The starting design is a nanobody that lays its CDR3 loop across a strand and the neighboring helices of a plasmid stabilization protein from Saprospirales, possibly just one domain of it. Every structure here is modeled, and every verdict on binding is a prediction from the modeled interface, with nothing measured.

Target sequence: MEPTYQIVLSSGAQQNLRDIYDYLHDHVSLETAEHVKEGLEAAIARLSQSPEANGLLKGHSSSIVYRRVLKWSYRIIFTIEEKQLIVVVIRVDNQKMSPSSLENLP

Starting nanobody: EVQLVESGGGLVQPGGSLRLSCAASGYTFRSYSMGWYRQAPGKGREFVAAISSRGNTDYADSVKGRFTISRDNSKNTVYLQMNSLRAEDTAVYYCAAYSFFVDGRAYWGQGTQVTVSS

Here is the predicted structure of the unmutated complex.
């Protein structure tokens, strides 16, 4: 039986989502901001199932195992606490904008 | 405190229909996306359907054309109309609620059993 994981977003990841929404709302459109918000939320929610099937994040200096899911140009970066059955989403960013941002992972 | 309570499950013959309900309390229902997931014996929980706070819907390929998700914000309730049921639809069906822009976690109900058997 495969377990179902609880999903928790760090305060930083929640702020990432708000910044993405605000940027799109202000510079593109309400419709785009809502569409992206819904898609990112759905992608995060699906991490409750088989989160370990998603690829490992590469190019970071931390000894912590991070994984990522891609949705459009966005990366959802998370860790899995397998003993507690928790997925912690630590960052949501746009992979086109900041390759060096991986060096700031906790 | 967010609470989700599923109902409407039961035993039905192949080709039959059921309507599941999920009553929500303890949060501003209209600001949350809602979804249905299911878990068959010995298998992982899989996505079935979702409806956003704005009413946009999404479905697993295995249920498209047979299942319809809807919401009634005045009753704080999400529904799953299941038609043309098959044996492989047998599972515990779980309701989920999430608004990761508002709340840093997802919430789950306790589930309702659907059994499709002749």
């Amino acid at each position: 039986m495969e377990p179902t994981y609880q999903i928790v977003l760090s305060s930083g990841a929640q702020q990432n989502l708000r910044d993405i929404y605000d940027y799109l709302h202000d510079h593109v459109s309400l419709e785009t901001a809502e569409h992206v918000k819904e898609g990112l939320e759905a992608a995060i929610a699906r991490l409750s199932q088989s989160p370990e099937a998603n690829g490992l994040l590469k190019g970071h200096s931390s000894s912590i195992v991070y994984r990522r899911v891609l949705k459009w140009s966005y990366r959802i970066i998370f860790t899995i606490e397998e003993k507690q059955l928790i997925v912690v989403v630590i960052r949501v960013d746009n992979q086109k904008m900041s390759p060096s941002s991986l060096e700031n992972l906790p | 405190e967010v609470q989700l309570v599923e109902s409407g499950g039961g035993l039905v013959q192949p080709g039959g229909s059921l309507r599941l309900s999920c009553a929500a309390s303890g949060y501003t229902f209209r600001s949350y996306s809602m979804g249905w997931y299911r878990q068959a014996p010995g298998k992982g929980r899989e996505f079935v359907a979702a409806i956003s706070s704005r009413g946009n819907t999404d479905y697993a390929d295995s249920v498209k054309g047979r299942f319809t998700i809807s919401r009634d914000n005045s009753k704080n309730t999400v529904y799953l109309q299941m038609n043309s049921l098959r044996a492989e639809d047998t599972a515990v069906y779980y309701c989920a609620a999430y608004s990761f822009f508002v709340d840093g976690r997802a919430y789950w109900g306790q589930g309702t059993q659907v059994t499709v058997s002749s």

Numbering is sequential along each chain, not an antibody scheme, and all mutations are in the binder. In CDR3, Y98, F100 and F101 cover the target's helical surface around E41, while G104 pairs its backbone with the target's strand at L9. In CDR2, S52 and N56 hydrogen-bond to target E38, R54 rests against target E34, and D58 forms a salt bridge with target R46. The framework also meets the target's N-terminal loop. This is the first working design.

Problem: What happens with D58H in CDR2 and F100L in CDR3?

Solution: Predicted binding is greatly reduced, and the model cannot place the binder reliably. Histidine lacks the negative charge that paired with target R46, and leucine replaces a ring nestled among target I7, L9 and I44. Either could be responsible.

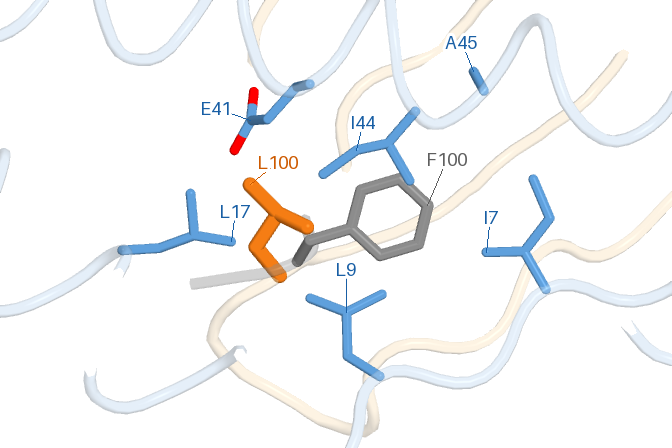
F100L near target I7, L9, E41 and I44, with the old side chain gray, the new one orange and target residues blue. These views use one predicted model apiece and draw its polar contacts as dashes; the discussion ignores those that don't recur across predictions.

Problem: How do F101M and A106I, both in CDR3, fare?

Solution: Predicted affinity rises, and both join the working design. Flexible methionine keeps the ring's contacts with target L17, R18, Y21 and K37, and its backbone hydrogen-bonds to R18 and E41. Isoleucine reaches target I7 and A45, where alanine only grazed the strand. Better nonpolar packing is plausible, though the credit cannot be divided.

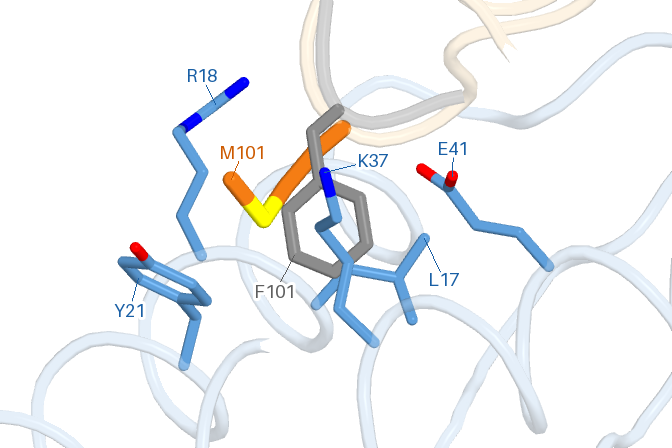
F101M among target L17, R18, Y21, K37 and E41.

Problem: What follows from Y98S with R105Y in CDR3?

Solution: This variant is far less likely to bind, by the model, and has no dependable placement. Serine is too small to cover target E41, A42 and A45 as tyrosine did. R105 only brushed the strand, so the lost ring is the likelier cause, though unproven.

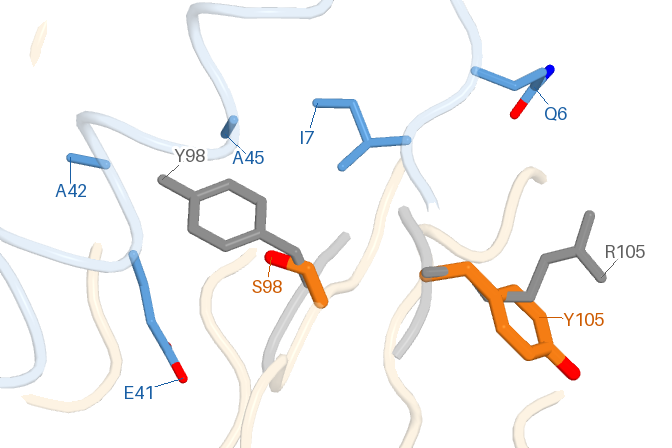
Y98S and R105Y with target Q6, I7, E41, A42 and A45.

Problem: Suppose the aromatic residues trade identities, through Y98F and F100Y?

Solution: The swap is expected to hurt badly, leaving the binder's position uncertain. Residue 98 loses a hydroxyl, while residue 100 gains one in the largely nonpolar site by target L9 and I44. Burying that polar group may be costly, but neither mutation is tested alone.

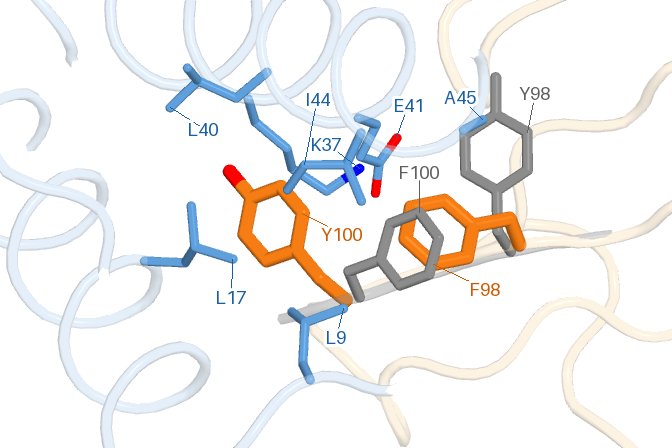
Y98F and F100Y with target L9, L40, E41, I44 and A45.

Problem: What does R105I do by itself?

Solution: Predicted binding is essentially unchanged, so R105 stays. Isoleucine settles against target V8, where arginine merely skimmed Q6 and I7. An added nonpolar contact need not bring a net gain.

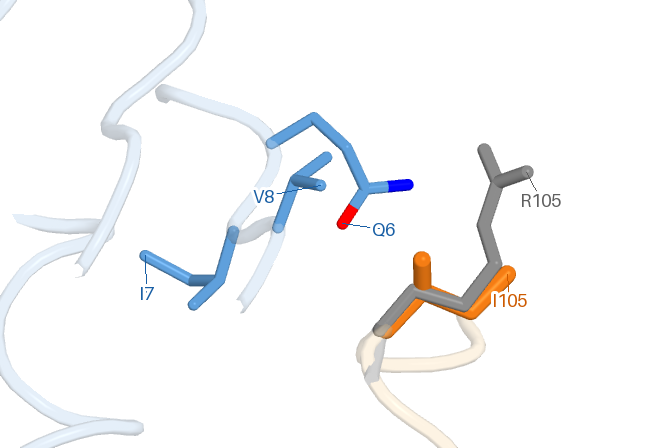
R105I beside target Q6, I7 and V8.

Problem: And S99N, a small polar change in CDR3?

Solution: It is superior by the score and is carried forward. Serine grazes target E41, and asparagine only grazes K37 and E41, while M101 loses its backbone bond to E41. The contacts do not explain the gain.

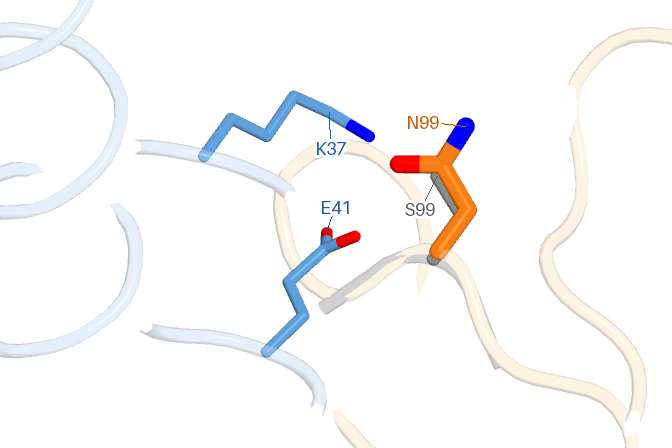
S99N near target K37 and E41.

Problem: What comes of S52N in CDR2 with R105G in CDR3?

Solution: Predicted affinity falls sharply. Asparagine fails to keep serine's hydrogen bond to target E38, and N56 loses its own, although S53 picks one up. Glycine may also loosen CDR3, where I106 slips off target A45.

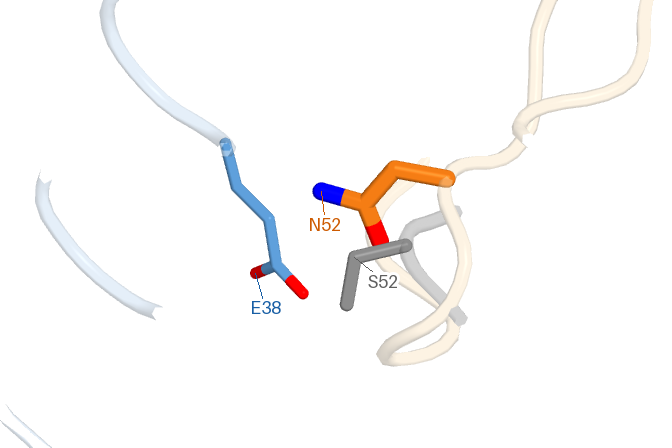
S52N beside target E38.

Problem: How does R54S in CDR2 compare?

Solution: The variant is less likely to bind, by the model. At this stage R54 lies against target E34 and forms a salt bridge with E38, whereas serine offers only a hydrogen bond to E38. This acidic patch seems to favor a long, positive side chain nearby.

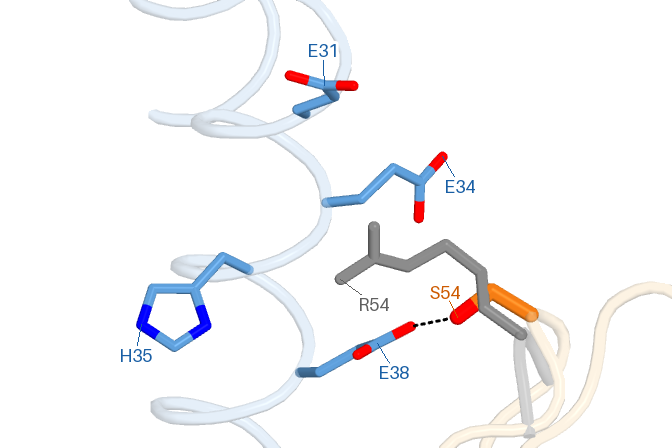
R54S facing target E31, E34, H35 and E38.

Problem: What about N99R and R105H in CDR3?

Solution: Predicted binding is reduced. Arginine makes no salt bridge with target E41, only a glancing contact, and histidine hardly reaches target I7 and V8. The contacts offer no clear cause.

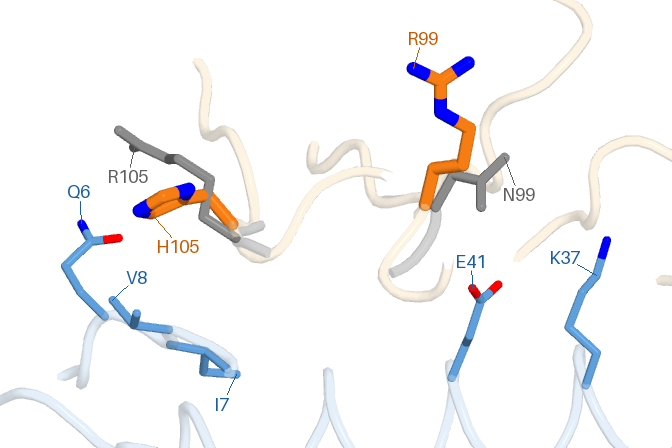
N99R and R105H with target I7, V8, K37 and E41.

Problem: Where do R54Q and Y98A lead?

Solution: The pair is far inferior by the score. Glutamine stays against target E34 but gives up the salt bridge with E38. Alanine leaves target A45 and scarcely reaches E41, so both charge pairing and ring packing are lost, and either may matter.

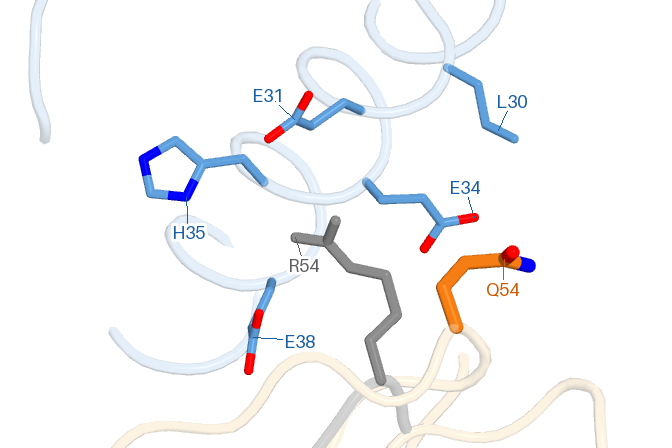
R54Q near target E31, E34, H35 and E38.

Problem: What is the effect of R54K with I106G?

Solution: Predicted affinity drops steeply. Lysine keeps the charge and the contact with target E34, but not the bridge to E38. Glycine makes backbone hydrogen bonds to target Q6 and I7, yet has no side chain to cover I7 and A45. The new bonds apparently cannot offset the losses.

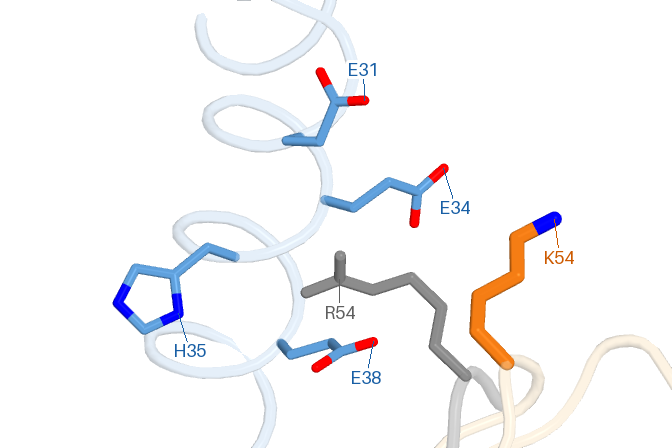
R54K near target E31, E34, H35 and E38.

Problem: How do V102K and G104Y in CDR3 turn out?

Solution: Predicted binding is improved, and both enter the working design. Tyrosine keeps the backbone pairing with target L9 and lays its ring on V8, while lysine, like valine, only brushes target Q14. New hydrogen bonds join binder I106 to target I7, D103 to Q14, and Q39 to T4. The contacts point toward tyrosine, without isolating it.

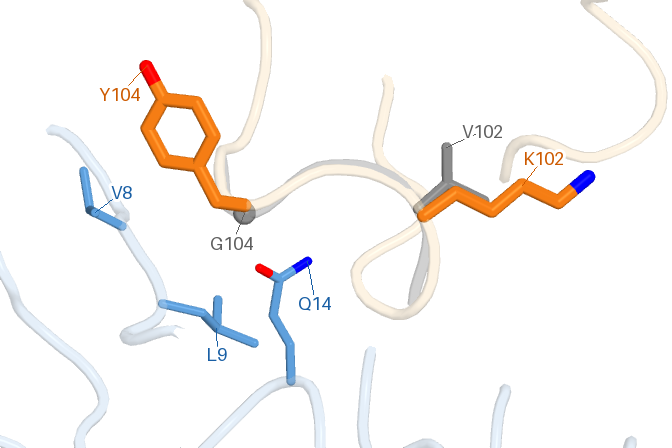
V102K and G104Y with target V8, L9 and Q14.

Problem: What if the CDR2 arginine moves, through R54S and N56R?

Solution: Predicted affinity holds about level, and the working design stands. S54 gives up target E34 but hydrogen-bonds to E38, while R56 leans on target H35 and turns asparagine's hydrogen bond with E38 into a salt bridge. Since R54S alone was unfavorable earlier, the new arginine may be compensating.

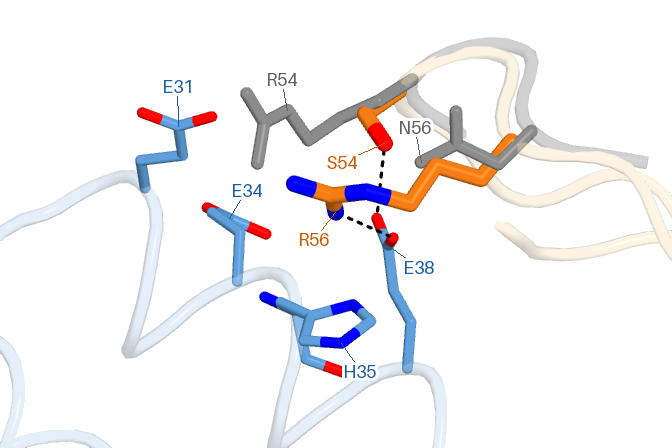
R54S and N56R with target E31, E34, H35 and E38.

Problem: What do the reversions M101F and Y104G do?

Solution: They are expected to hurt a great deal. Phenylalanine keeps methionine's contacts and adds target E41, but glycine uncovers target V8. The bonds from binder Q39 to target T4 and from D103 to Q14 also vanish, suggesting that the tyrosine helps seat the binder.

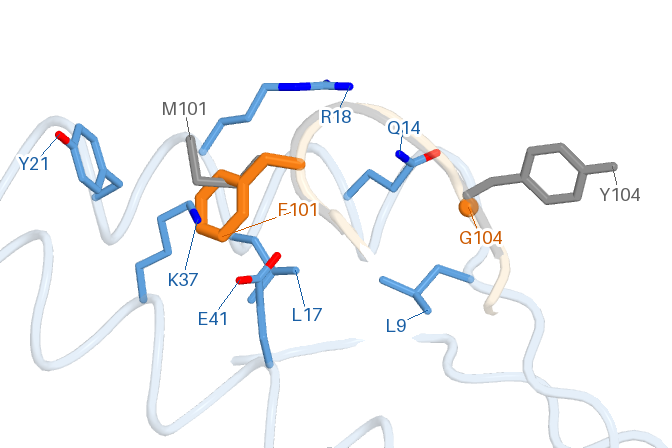
M101F and Y104G with target L9, Q14, L17, R18, Y21 and K37.

Problem: How do F100L and R105Y behave together?

Solution: Predicted binding is much reduced. Leucine still meets target L9, E41 and I44, and tyrosine meets V8, as arginine now does. However, binder I106 loses its backbone pairing with target I7, and framework contacts with target T4 and S48 go. The same partners may conceal a poorer fit.

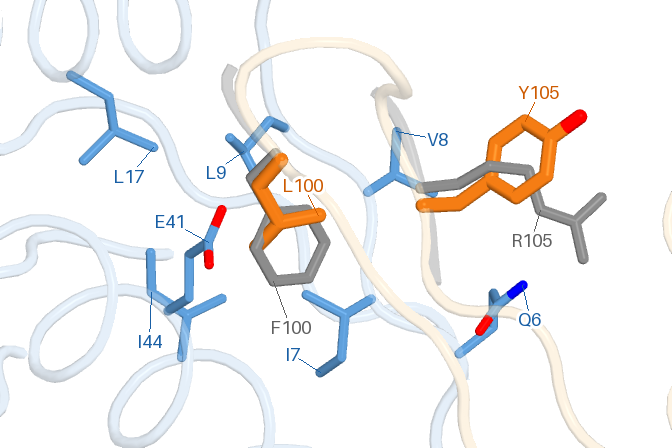
F100L and R105Y with target I7, V8, L9, E41 and I44.

Problem: What does S52L do in CDR2?

Solution: This variant is much less likely to bind, by the model. Leucine touches target E38 but cannot hydrogen-bond to its carboxylate, and N56 loses its bond too. Asparagine here showed the same losses, so the site appears to need serine's small size as well as its polarity.

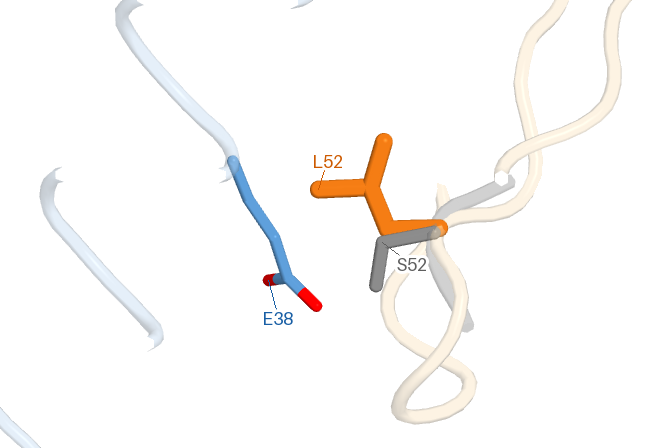
S52L against target E38.

Problem: What results from Y104G with R105L?

Solution: The combination is markedly inferior by the score. Leucine keeps arginine's contact with target V8, but the ring beside it is gone, along with hydrogen bonds to target T4, I7 and Q14. Both variants that revert Y104 fare poorly, which supports its importance, though each carries another mutation.

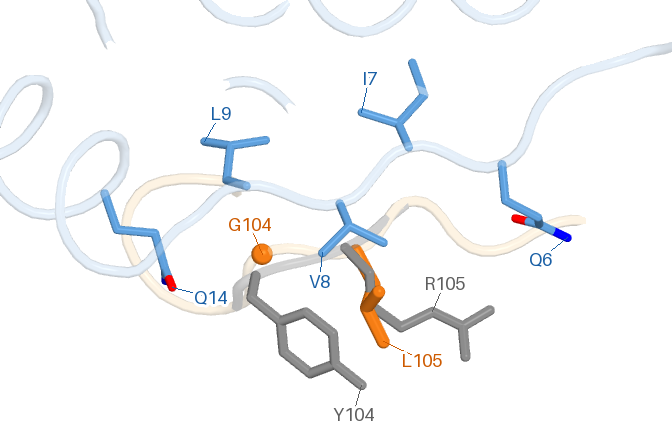
Y104G and R105L along target I7, V8 and L9, with Q14.

Problem: How does the neighboring CDR2 position respond to S53L?

Solution: Predicted affinity falls. Serine has no steady target contact, and leucine only skims target E34, K37 and E38. A greasy group among these charges probably gains little and may hinder their hydration.

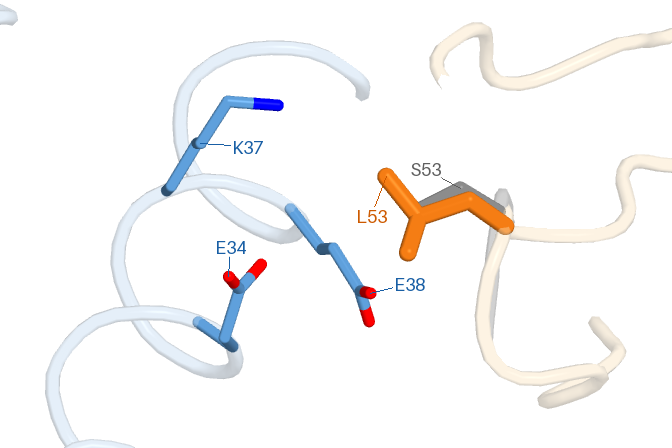
S53L near target E34, K37 and E38.

Problem: What happens with R54H and I106R?

Solution: Predicted binding is heavily reduced. Histidine touches target E34 and E38 but is mostly uncharged. R106 hydrogen-bonds to target S48, abandoning isoleucine's backbone pairing with I7 and its packing against I7 and A45. That nonpolar site seems ill suited to a charge, though R54H may contribute.

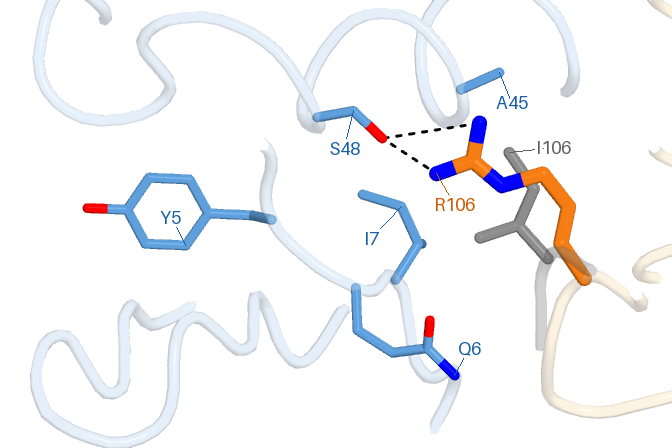
I106R with target Q6, I7, A45 and S48.

The best design overall carries S99N, F101M, V102K, G104Y and A106I. It is far superior to the start by the score, and its interface is modeled with confidence.

Final nanobody: EVQLVESGGGLVQPGGSLRLSCAASGYTFRSYSMGWYRQAPGKGREFVAAISSRGNTDYADSVKGRFTISRDNSKNTVYLQMNSLRAEDTAVYYCAAYNFMKDYRIYWGQGTQVTVSS

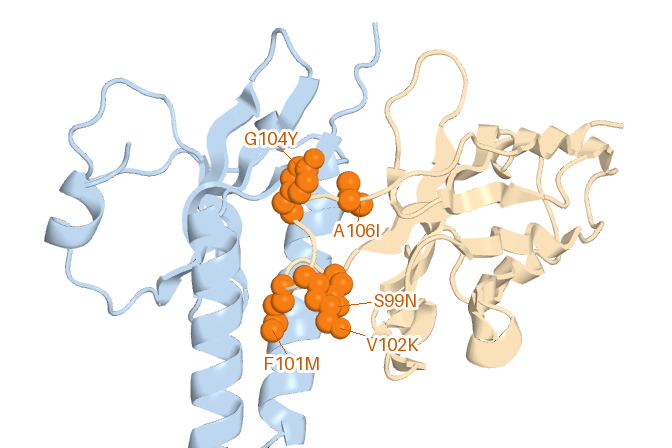
The final complex, with the target pale blue, the binder pale orange and side chains that differ from the start as orange spheres.

The predictions favor a CDR3 that pairs its backbone with the target's strand at I7 and L9 and covers the nonpolar surface alongside. That means tyrosine at binder position 104 over target V8, isoleucine at 106 against I7 and A45, phenylalanine at 100 by L9 and I44, and tyrosine at 98 over E41 and A45. Methionine suits 101 and asparagine 99, while 105 tolerates arginine or isoleucine. Much of this evidence comes from paired mutations.

In CDR2, the predictions favor small, polar serine at 52 for target E38, an arginine at 54 or 56 by the acidic helix face, and keeping D58 opposite target R46. They disfavor leucine at 52 or 53, shrinking the rings at 98, 100 or 104, and glycine or arginine at 106.